Engineer: The target is an Lrp/AsnC family transcriptional regulator from the TACK group: MRGRGLLNACILIKTTPLQTESVLEKTAKLKGVRKAFVVYGRFDMIAFAETDDYPGIRALTGTINAIEGVRSTETLVEA

The starting antibody Fv is: VH: QVQLVQSGAEVKKPGASVKVSCKASGYTFTDNFIHWVRQAPGQGLEWMGYIMTNQGYTKYHQNFKDRVTMTRDTSISTAYMELSRLRSDDTAVYYCARSDDDIPALYLFAYWGQGTTVTVSS VL: DIVMSQSPSSLSASVGDRVTITCKSSQSLYDSDYGANDLAWYQQKPGKSPKLLIYWTSTRYSGVPDRFSGSGSGTDFTLTISSLQPEDFATYYCQQTQKPSTFGQGTKLEIK

In silico complex, binder last:
Amino acid sequence: MRGRGLLNACILIKTTPLQTESVLEKTAKLKGVRKAFVVYGRFDMIAFAETDDYPGIRALTGTINAIEGVRSTETLVEA
Amino acid sequence: QVQLVQSGAEVKKPGASVKVSCKASGYTFTDNFIHWVRQAPGQGLEWMGYIMTNQGYTKYHQNFKDRVTMTRDTSISTAYMELSRLRSDDTAVYYCARSDDDIPALYLFAYWGQGTTVTVSS
Amino acid sequence: DIVMSQSPSSLSASVGDRVTITCKSSQSLYDSDYGANDLAWYQQKPGKSPKLLIYWTSTRYSGVPDRFSGSGSGTDFTLTISSLQPEDFATYYCQQTQKPSTFGQGTKLEIK
């Protein structure tokens, strides 16, 4: 099962007000992020990510959390 | 491999609108941003804005925000830039451009269209 | 907007010369997320689209000859062509790539 494909995740991002656009611009260019969307609601952005394994998703989430303007993330990983 | 091909030259009168197209090939169109940059005769380059092609989210430079509309049609991998209420100082070559996927710099333009000359004269 | 100022506006040089073009930004271009200064250089020949030469101040883009080099930090940057070739006569632009992008006014390099 694990040797057949990449691991997918959905990373939900809360941003500081007025910094959503700058976070989008940085996040959209990260290795492993397939696409990003600006959304409205409890979260400000969604990033769809694809990496080799769970450590890869954990590292990407850490990178996103370190971006100026990111307040928090919640990661939903493919089972 | 990556190619951006723009629509042909346009001649317009003041007060008209122009819509320039940029057809992309050689990559997944919805995975990137398309920027628009213009260059007046004998002048430098001026960034106008971008469109995020997956969602259609746009960002416009404040000098253009009241007159520019950027759109895309994902079914034909084409981005559009429309500039309204044209004036003579809008005479320029208009370029579409995008960044390199391997470099994490959104505003770094590695690929350019051939340019579309728009002439605004009475 | 970040204002980018180039100098000189034009210069004349001969094949084989070493030339230096400068670019100043109205604020620091250091990007702590990448540990680099967000400064790029482009070459443009008449009737052609700009061509990316250098990014992050000193990194040559793929296919760019070694005679092109970039340096600087903060607000002061230079492009150097170490031994000018006939195909290098063009206009050169600097660009800040940190925020919604702005370009220098250009430096026209002409054959002497």
């Amino acid at each position: 099962m694990r040797g057949r494909g990449l691991l997918n995740a959905c990373i939900l991002i809360k941003t500081t007000p007025l910094q959503t656009e700058s976070v989008l611009e940085k996040t959209a260019k990260l290795k492993g992020v397939r696409k990003a969307f600006v959304v409205y609601g409890r979260f400000d952005m969604i990033a769809f990510a694809e990496t080799d394994d769970y450590p890869g998703i954990r590292a990407l989430t850490g990178t996103i959390n370190a971006i100026e303007g990111v307040r928090s993330t919640e990661t939903l990983v493919e089972a | 491999q990556v190619q951006l091909v723009q629509s042909g030259a346009e001649v317009k009168k003041p007060g008209a609108s122009v819509k320039v197209s940029c057809k992309a090939s050689g990559y997944t169109f919805t995975d990137n941003f398309i920027h628009w940059v213009r260059q007046a005769p004998g002048q430098g380059l001026e960034w106008m804005g971008y469109i995020m092609t997956n969602q259609g989210y746009t960002k416009y430079h404040q000098n253009f925000k009241d007159r520019v509309t950027m759109t895309r049609d994902t079914s034909i991998s084409t981005a559009y830039m429309e500039l309204s209420r044209l004036r003579s100082d809008d005479t320029a070559v208009y370029y579409c451009a995008r960044s390199d996927d391997d470099i994490p710099a959104l505003y770094l333009f590695a690929y350019w269209g051939q340019g579309t000359t728009v002439t605004v004269s009475s | 907007d970040i204002v980018m100022s180039q100098s000189p506006s034009s210069l004349s040089a001969s094949v084989g010369d070493r030339v230096t073009i400068t670019c100043k930004s109205s604020q620091s271009l250091y990007d702590s997320d990448y540990g680099a200064n967000d400064l790029a250089w482009y070459q443009q020949k008449p009737g052609k689209s700009p061509k990316l030469l250098i990014y992050w101040t000193s990194t040559r883009y793929s296919g760019v000859p070694d005679r092109f080099s970039g340096s600087g930090s903060g607000t002061d940057f230079t492009l150097t062509i170490s031994s000018l070739q006939p195909e290098d006569f063009a206009t050169y632009y600097c660009q800040q790539t940190q925020k919604p992008s702005t370009f220098g006014q250009g430096t026209k390099l002409e054959i002497k």

How does it sit?

Analyst: All structures and outcomes here are model predictions, untested by experiment. Numbering runs sequentially along each chain; residues marked heavy or light are the binder's, and the rest are the target's.

The Fv lies along a target helix. Heavy Tyr57 hydrogen-bonds to Glu21, heavy Tyr50 and Tyr107 to Glu25, and heavy Ser99 to Lys29. Light CDR1 holds Lys26, while heavy CDR2 reaches the strand from Ala36 to Val38.

Engineer: The first trial pairs heavy K59Y and I103E. Heavy Lys59 salt-bridges Glu21 and Glu25; heavy Ile103 grazes Lys29. Would this variant improve on the start?

Analyst: No, a large predicted setback. No reliable pose emerges, though losing a positive charge beside two glutamates is a plausible cost.

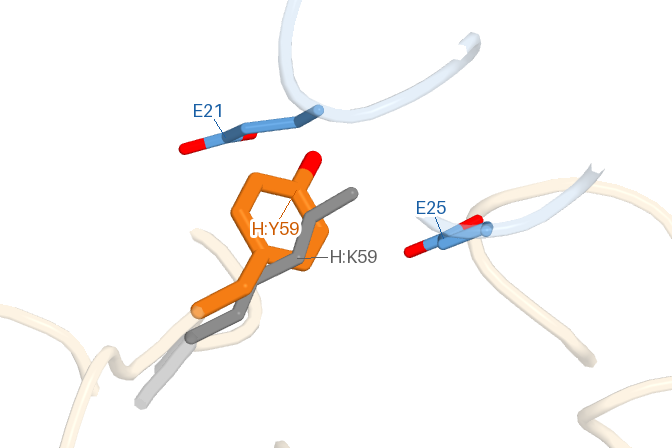
Heavy K59Y near Glu21 and Glu25, with the old side chain gray, the new orange and target residues blue. Only one of the repeated predictions is pictured each time, with dashes for its possible hydrogen bonds; a bond that most other predictions lack is treated as absent in the text.

Engineer: Take heavy Q55M with light D33T. Heavy Gln55 touches Phe37 and hydrogen-bonds to Val38's backbone; light Asp33 salt-bridges Lys26. Is binding expected to hold, rise or fall?

Analyst: It is expected to fall sharply, and the pose is uncertain. Methionine lacks the amide and threonine the charge, so either could contribute.

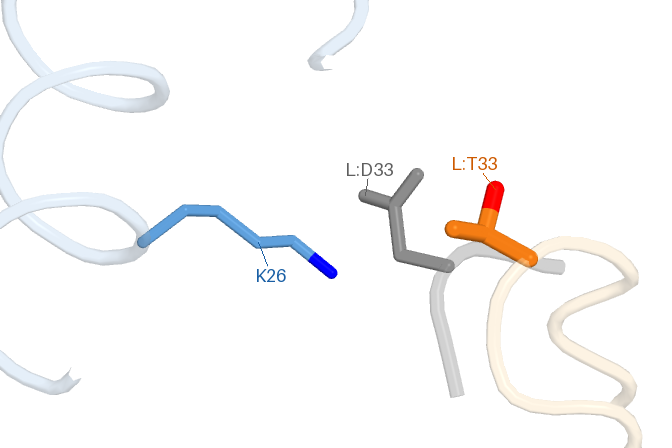
Light D33T near Lys26, laid onto the earlier pose.

Engineer: Heavy Ser99 hydrogen-bonds to Lys29, and light Asp38 has no steady target contact. How would heavy S99D with light D38L change engagement?

Analyst: It greatly strengthens predicted engagement, and this variant becomes the incumbent, the design to build on. Heavy Asp99 salt-bridges Lys29, while light Leu38 makes no steady contact and heavy Lys59 loses its Glu21 bridge. The new charge pair is an appealing explanation, but the mutations' effects cannot be separated.

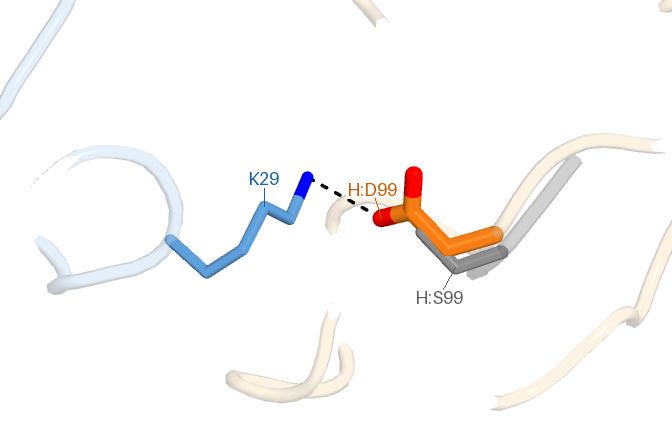
Heavy S99D beside Lys29.

Engineer: Heavy Ile103 grazes Lys29, and heavy Leu106 rests against Glu25 and Lys29. Do heavy I103W and L106A make the association less stable?

Analyst: Yes, far less stable in the model. Heavy Trp103 reaches Lys29, Leu30 and the Lys26 backbone, and heavy Lys59 regains its Glu21 bridge, but heavy Ala106 only brushes Lys29 and heavy CDR2 loses some packing. The gains apparently cannot offset a poorer fit.

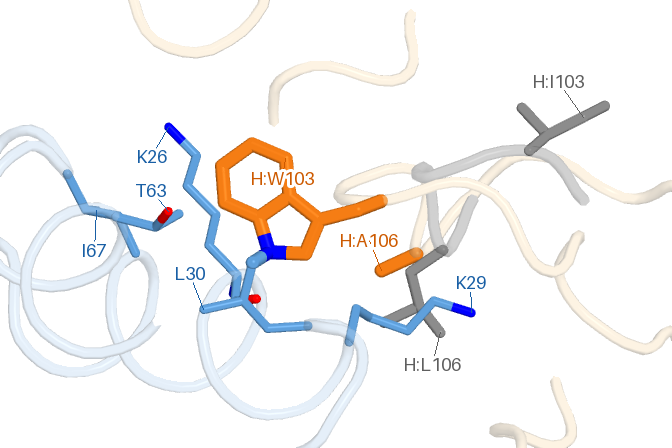
Heavy I103W and L106A near Lys26, Lys29 and Leu30, with the old binder laid onto the new pose.

Engineer: Light Asp31 and Asp33 both salt-bridge Lys26; the latter now also meets Ile67 and Glu68's backbone. Do light D31S and D33E keep, gain or lose binding?

Analyst: They are predicted to lose binding. Light Glu33 keeps its bridge, but light Ser31 has no steady contact and light Tyr34 leaves Lys26. A looser hold on that lysine probably matters.

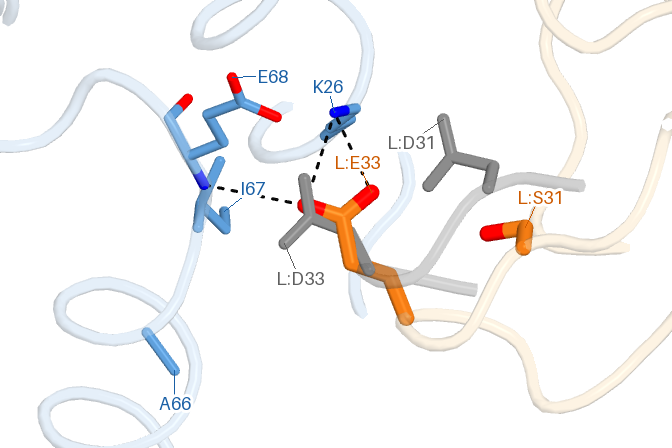
Light D31S and D33E near Lys26, Ile67 and Glu68.

Engineer: Heavy Gln55 contacts Phe37 and Val38, and heavy Asp101 salt-bridges Lys29. Would heavy Q55M with D101Y improve on the incumbent?

Analyst: No, a large computed setback. Heavy Met55 lies against Lys35 and Phe37, heavy Tyr101 meets Lys31, and heavy Tyr57 leaves Val38. The new packing seems a poor trade for a backbone hydrogen bond and a salt bridge.

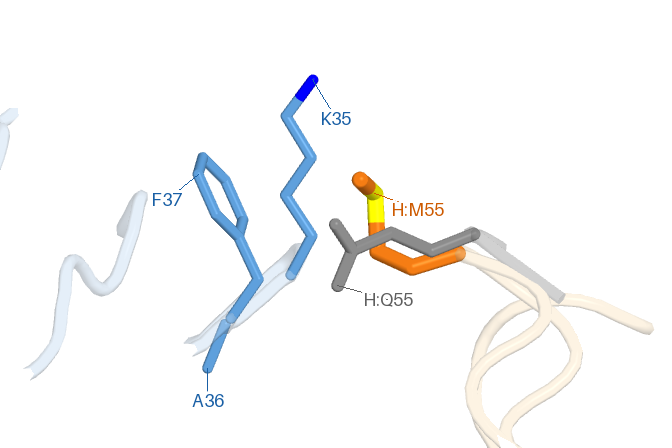
Heavy Q55M near Lys35, Ala36 and Phe37, with the old binder laid onto the new pose.

Engineer: Heavy Asp99 pairs with Lys29, and light Asp33 with Lys26. Does binding hold, rise or fall with heavy D99W and light D33I?

Analyst: Predicted binding falls steeply, with no dependable pose. Each lysine loses an acidic partner to a hydrophobic residue, which is the likely problem.

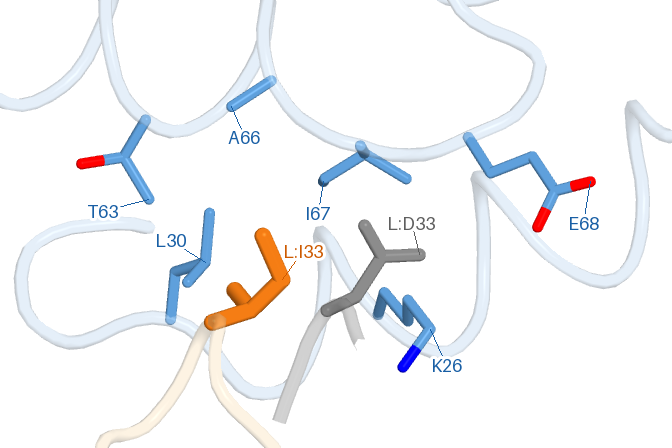
Light D33I near Lys26, Ile67 and Glu68.

Engineer: Heavy Tyr57 hydrogen-bonds to Glu21 and touches Leu24 and Val38; heavy Pro104 skims Lys29. How would heavy Y57F with P104Y change engagement?

Analyst: It greatly weakens modelled engagement. Heavy Phe57 retains only Val38, while heavy Tyr104 meets Lys29 and Leu30. The missing hydroxyl may have anchored the ring, though replacing proline could also disturb heavy CDR3.

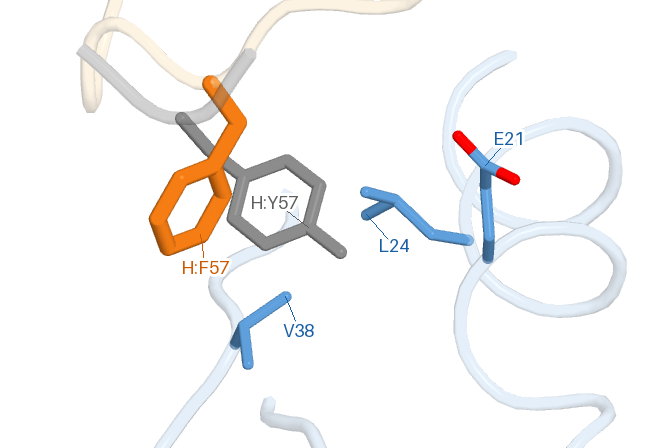
Heavy Y57F near Glu21, Leu24 and Val38.

Engineer: Heavy Y57K replaces that same Glu21 partner, and light D31G replaces an aspartate paired with Lys26. Is the association less stable?

Analyst: Yes, it is predicted to be much less stable, and no clear pose forms. Lysine could in principle pair with Glu21, but lacks the ring's broad surface; glycine offers Lys26 no charge. Either may hurt.

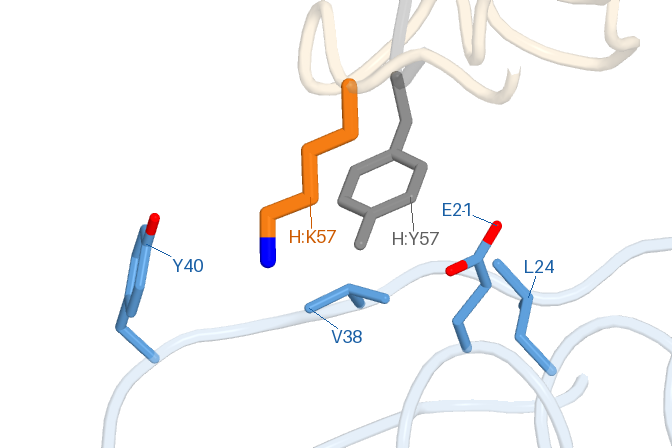
Heavy Y57K near Glu21, Leu24, Val38 and Tyr40.

Engineer: Light Asp31 and Tyr34 both contact Lys26. Would swapping the incumbent for light D31I with Y34E be an improvement?

Analyst: No, a predicted setback. The pose shifts: light Ile31 meets Leu18, light Glu34 hydrogen-bonds to Gln19, and light Asp33 loses Lys26 and Ile67. The new site seems not to repay what the loop gives up.

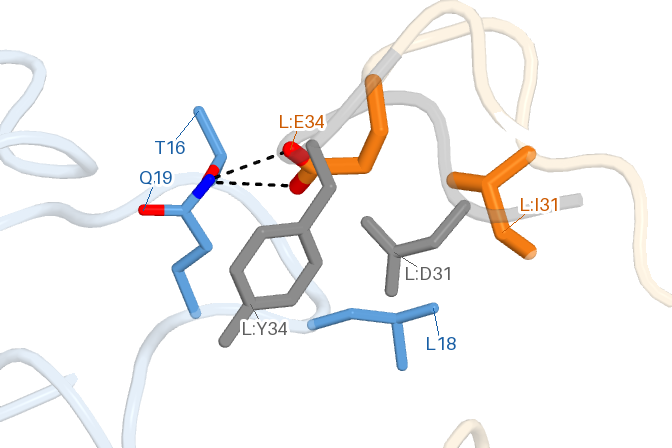
Light D31I and Y34E near Thr16, Leu18 and Gln19, with the old binder laid onto the new pose.

Engineer: Heavy Asn32 brushes Lys29, and light Asp33 bridges to Lys26 while sitting near the like-charged Glu68. Do heavy N32L and light D33N keep, gain or lose binding?

Analyst: They are expected to lose a great deal, leaving the pose unresolved. The salt bridge may be worth more than any relief from repulsion, but the heavy-chain mutation could also be responsible.

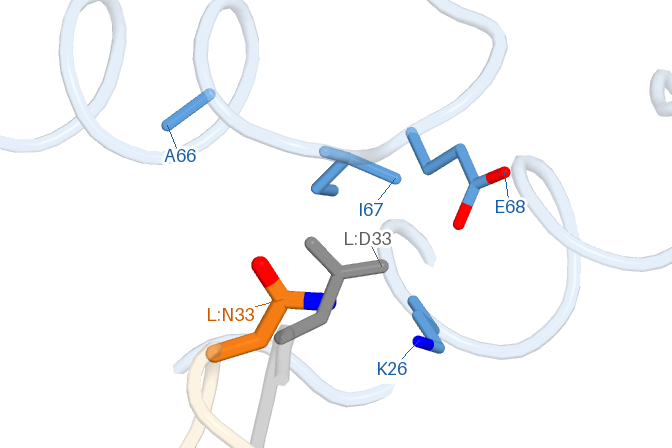
Light D33N near Lys26, Ile67 and Glu68.

Engineer: Heavy Thr53 has no steady target contact, and heavy Leu106 lies against Glu25 and Lys29. How would heavy T53P with L106I change engagement?

Analyst: It strengthens predicted engagement, and both mutations carry forward. Heavy Ile106 touches the same residues and heavy Pro53 adds none, so contacts do not explain the gain. Proline might stiffen the loop, or isoleucine fit more snugly.

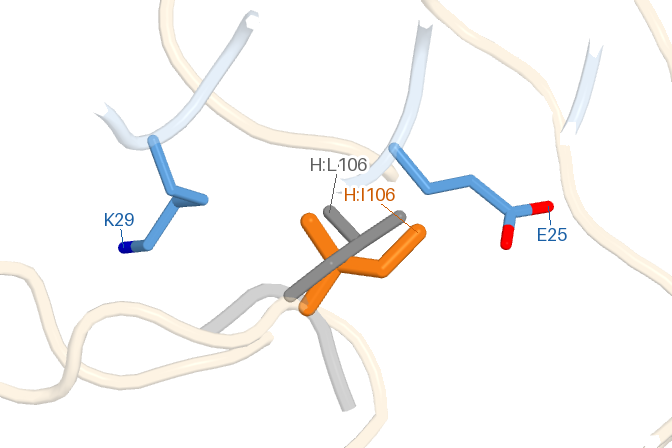
Heavy L106I beside Glu25 and Lys29.

Engineer: Heavy Asn54 hydrogen-bonds to Ala36's backbone; light Pro100 makes no lasting contact. Do heavy N54V and light P100G make the association less stable?

Analyst: No, it becomes more stable in the model, giving a new incumbent. Heavy Val54 nestles against Lys35 and Phe37, and light Gly100 has no steady contact. Nonpolar packing may suit this strand better than the lost bond, though glycine could help indirectly.

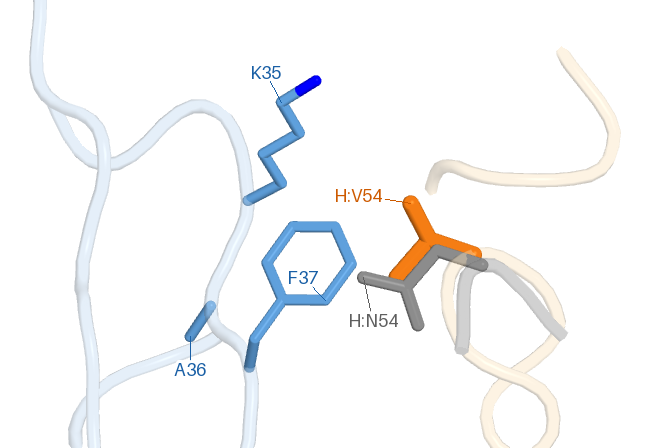
Heavy N54V near Lys35, Ala36 and Phe37.

Engineer: Heavy Thr58 grazes Glu21; light Asp33 contacts Lys26, Ile67 and Glu68. Would heavy T58N with light D33E improve on the incumbent?

Analyst: No, a computed setback. Both positions keep their contacts, leaving the loss unexplained. Both variants with light Glu33 fare worse, hinting that its extra length is unhelpful, but neither isolates it.

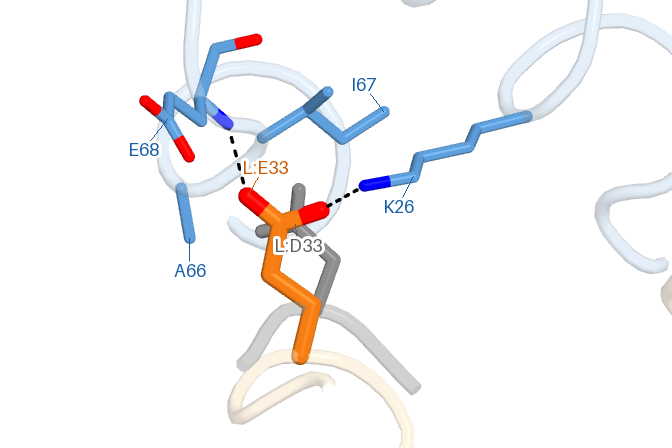
Light D33E near Lys26, Ile67 and Glu68.

Engineer: Heavy Tyr50 and Tyr107 each hydrogen-bond to Glu25 and lean against it. Does binding hold, rise or fall with heavy Y50R and Y107F?

Analyst: It is predicted to fall sharply, without a trustworthy pose. Both hydroxyls disappear, and arginine's charge apparently cannot compensate.

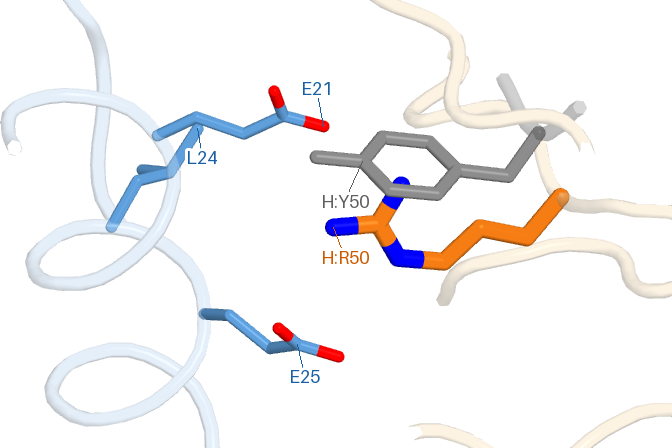
Heavy Y50R near Glu21, Leu24 and Glu25.

Engineer: Which design ranks highest overall?

Analyst: The one carrying heavy T53P, N54V, S99D and L106I with light D38L and P100G. It ranks far above the start, with a confidently predicted interface: VH: QVQLVQSGAEVKKPGASVKVSCKASGYTFTDNFIHWVRQAPGQGLEWMGYIMPVQGYTKYHQNFKDRVTMTRDTSISTAYMELSRLRSDDTAVYYCARDDDDIPAIYLFAYWGQGTTVTVSS VL: DIVMSQSPSSLSASVGDRVTITCKSSQSLYDSDYGANLLAWYQQKPGKSPKLLIYWTSTRYSGVPDRFSGSGSGTDFTLTISSLQPEDFATYYCQQTQKGSTFGQGTKLEIK

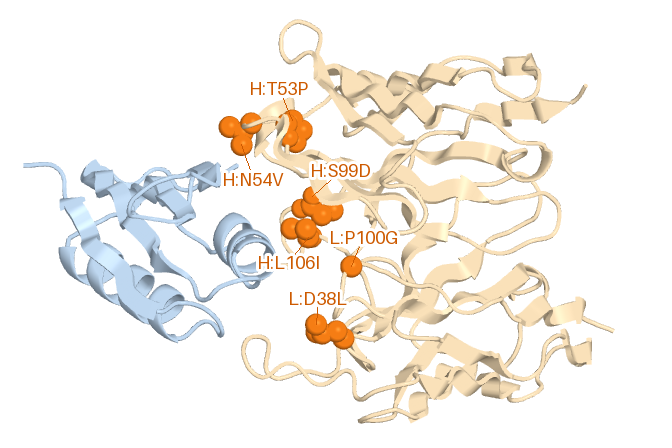
The final complex, with the target pale blue, the binder pale orange and side chains that differ from the start as orange spheres.

Engineer: What does this target want from a binder?

Analyst: The predictions favor acids facing the helix's lysines: heavy Asp99 at Lys29, and light Asp31 and Asp33 at Lys26, supported by light Tyr34. At its glutamates they favor tyrosines that both pack and hydrogen-bond: heavy Tyr57 at Glu21, and heavy Tyr50 and Tyr107 at Glu25, with heavy Lys59 supplying positive charge. Branched nonpolar residues suit heavy 54 and 106, and heavy Gln55 provides a polar partner for the strand's backbone.

Mutations come in pairs throughout, so each preference is an inference. The predictions argue against neutralizing those charges, removing the tyrosine hydroxyls, putting methionine at heavy 55 or shrinking heavy 106, and no variant adding an aromatic residue to heavy CDR3 comes out ahead.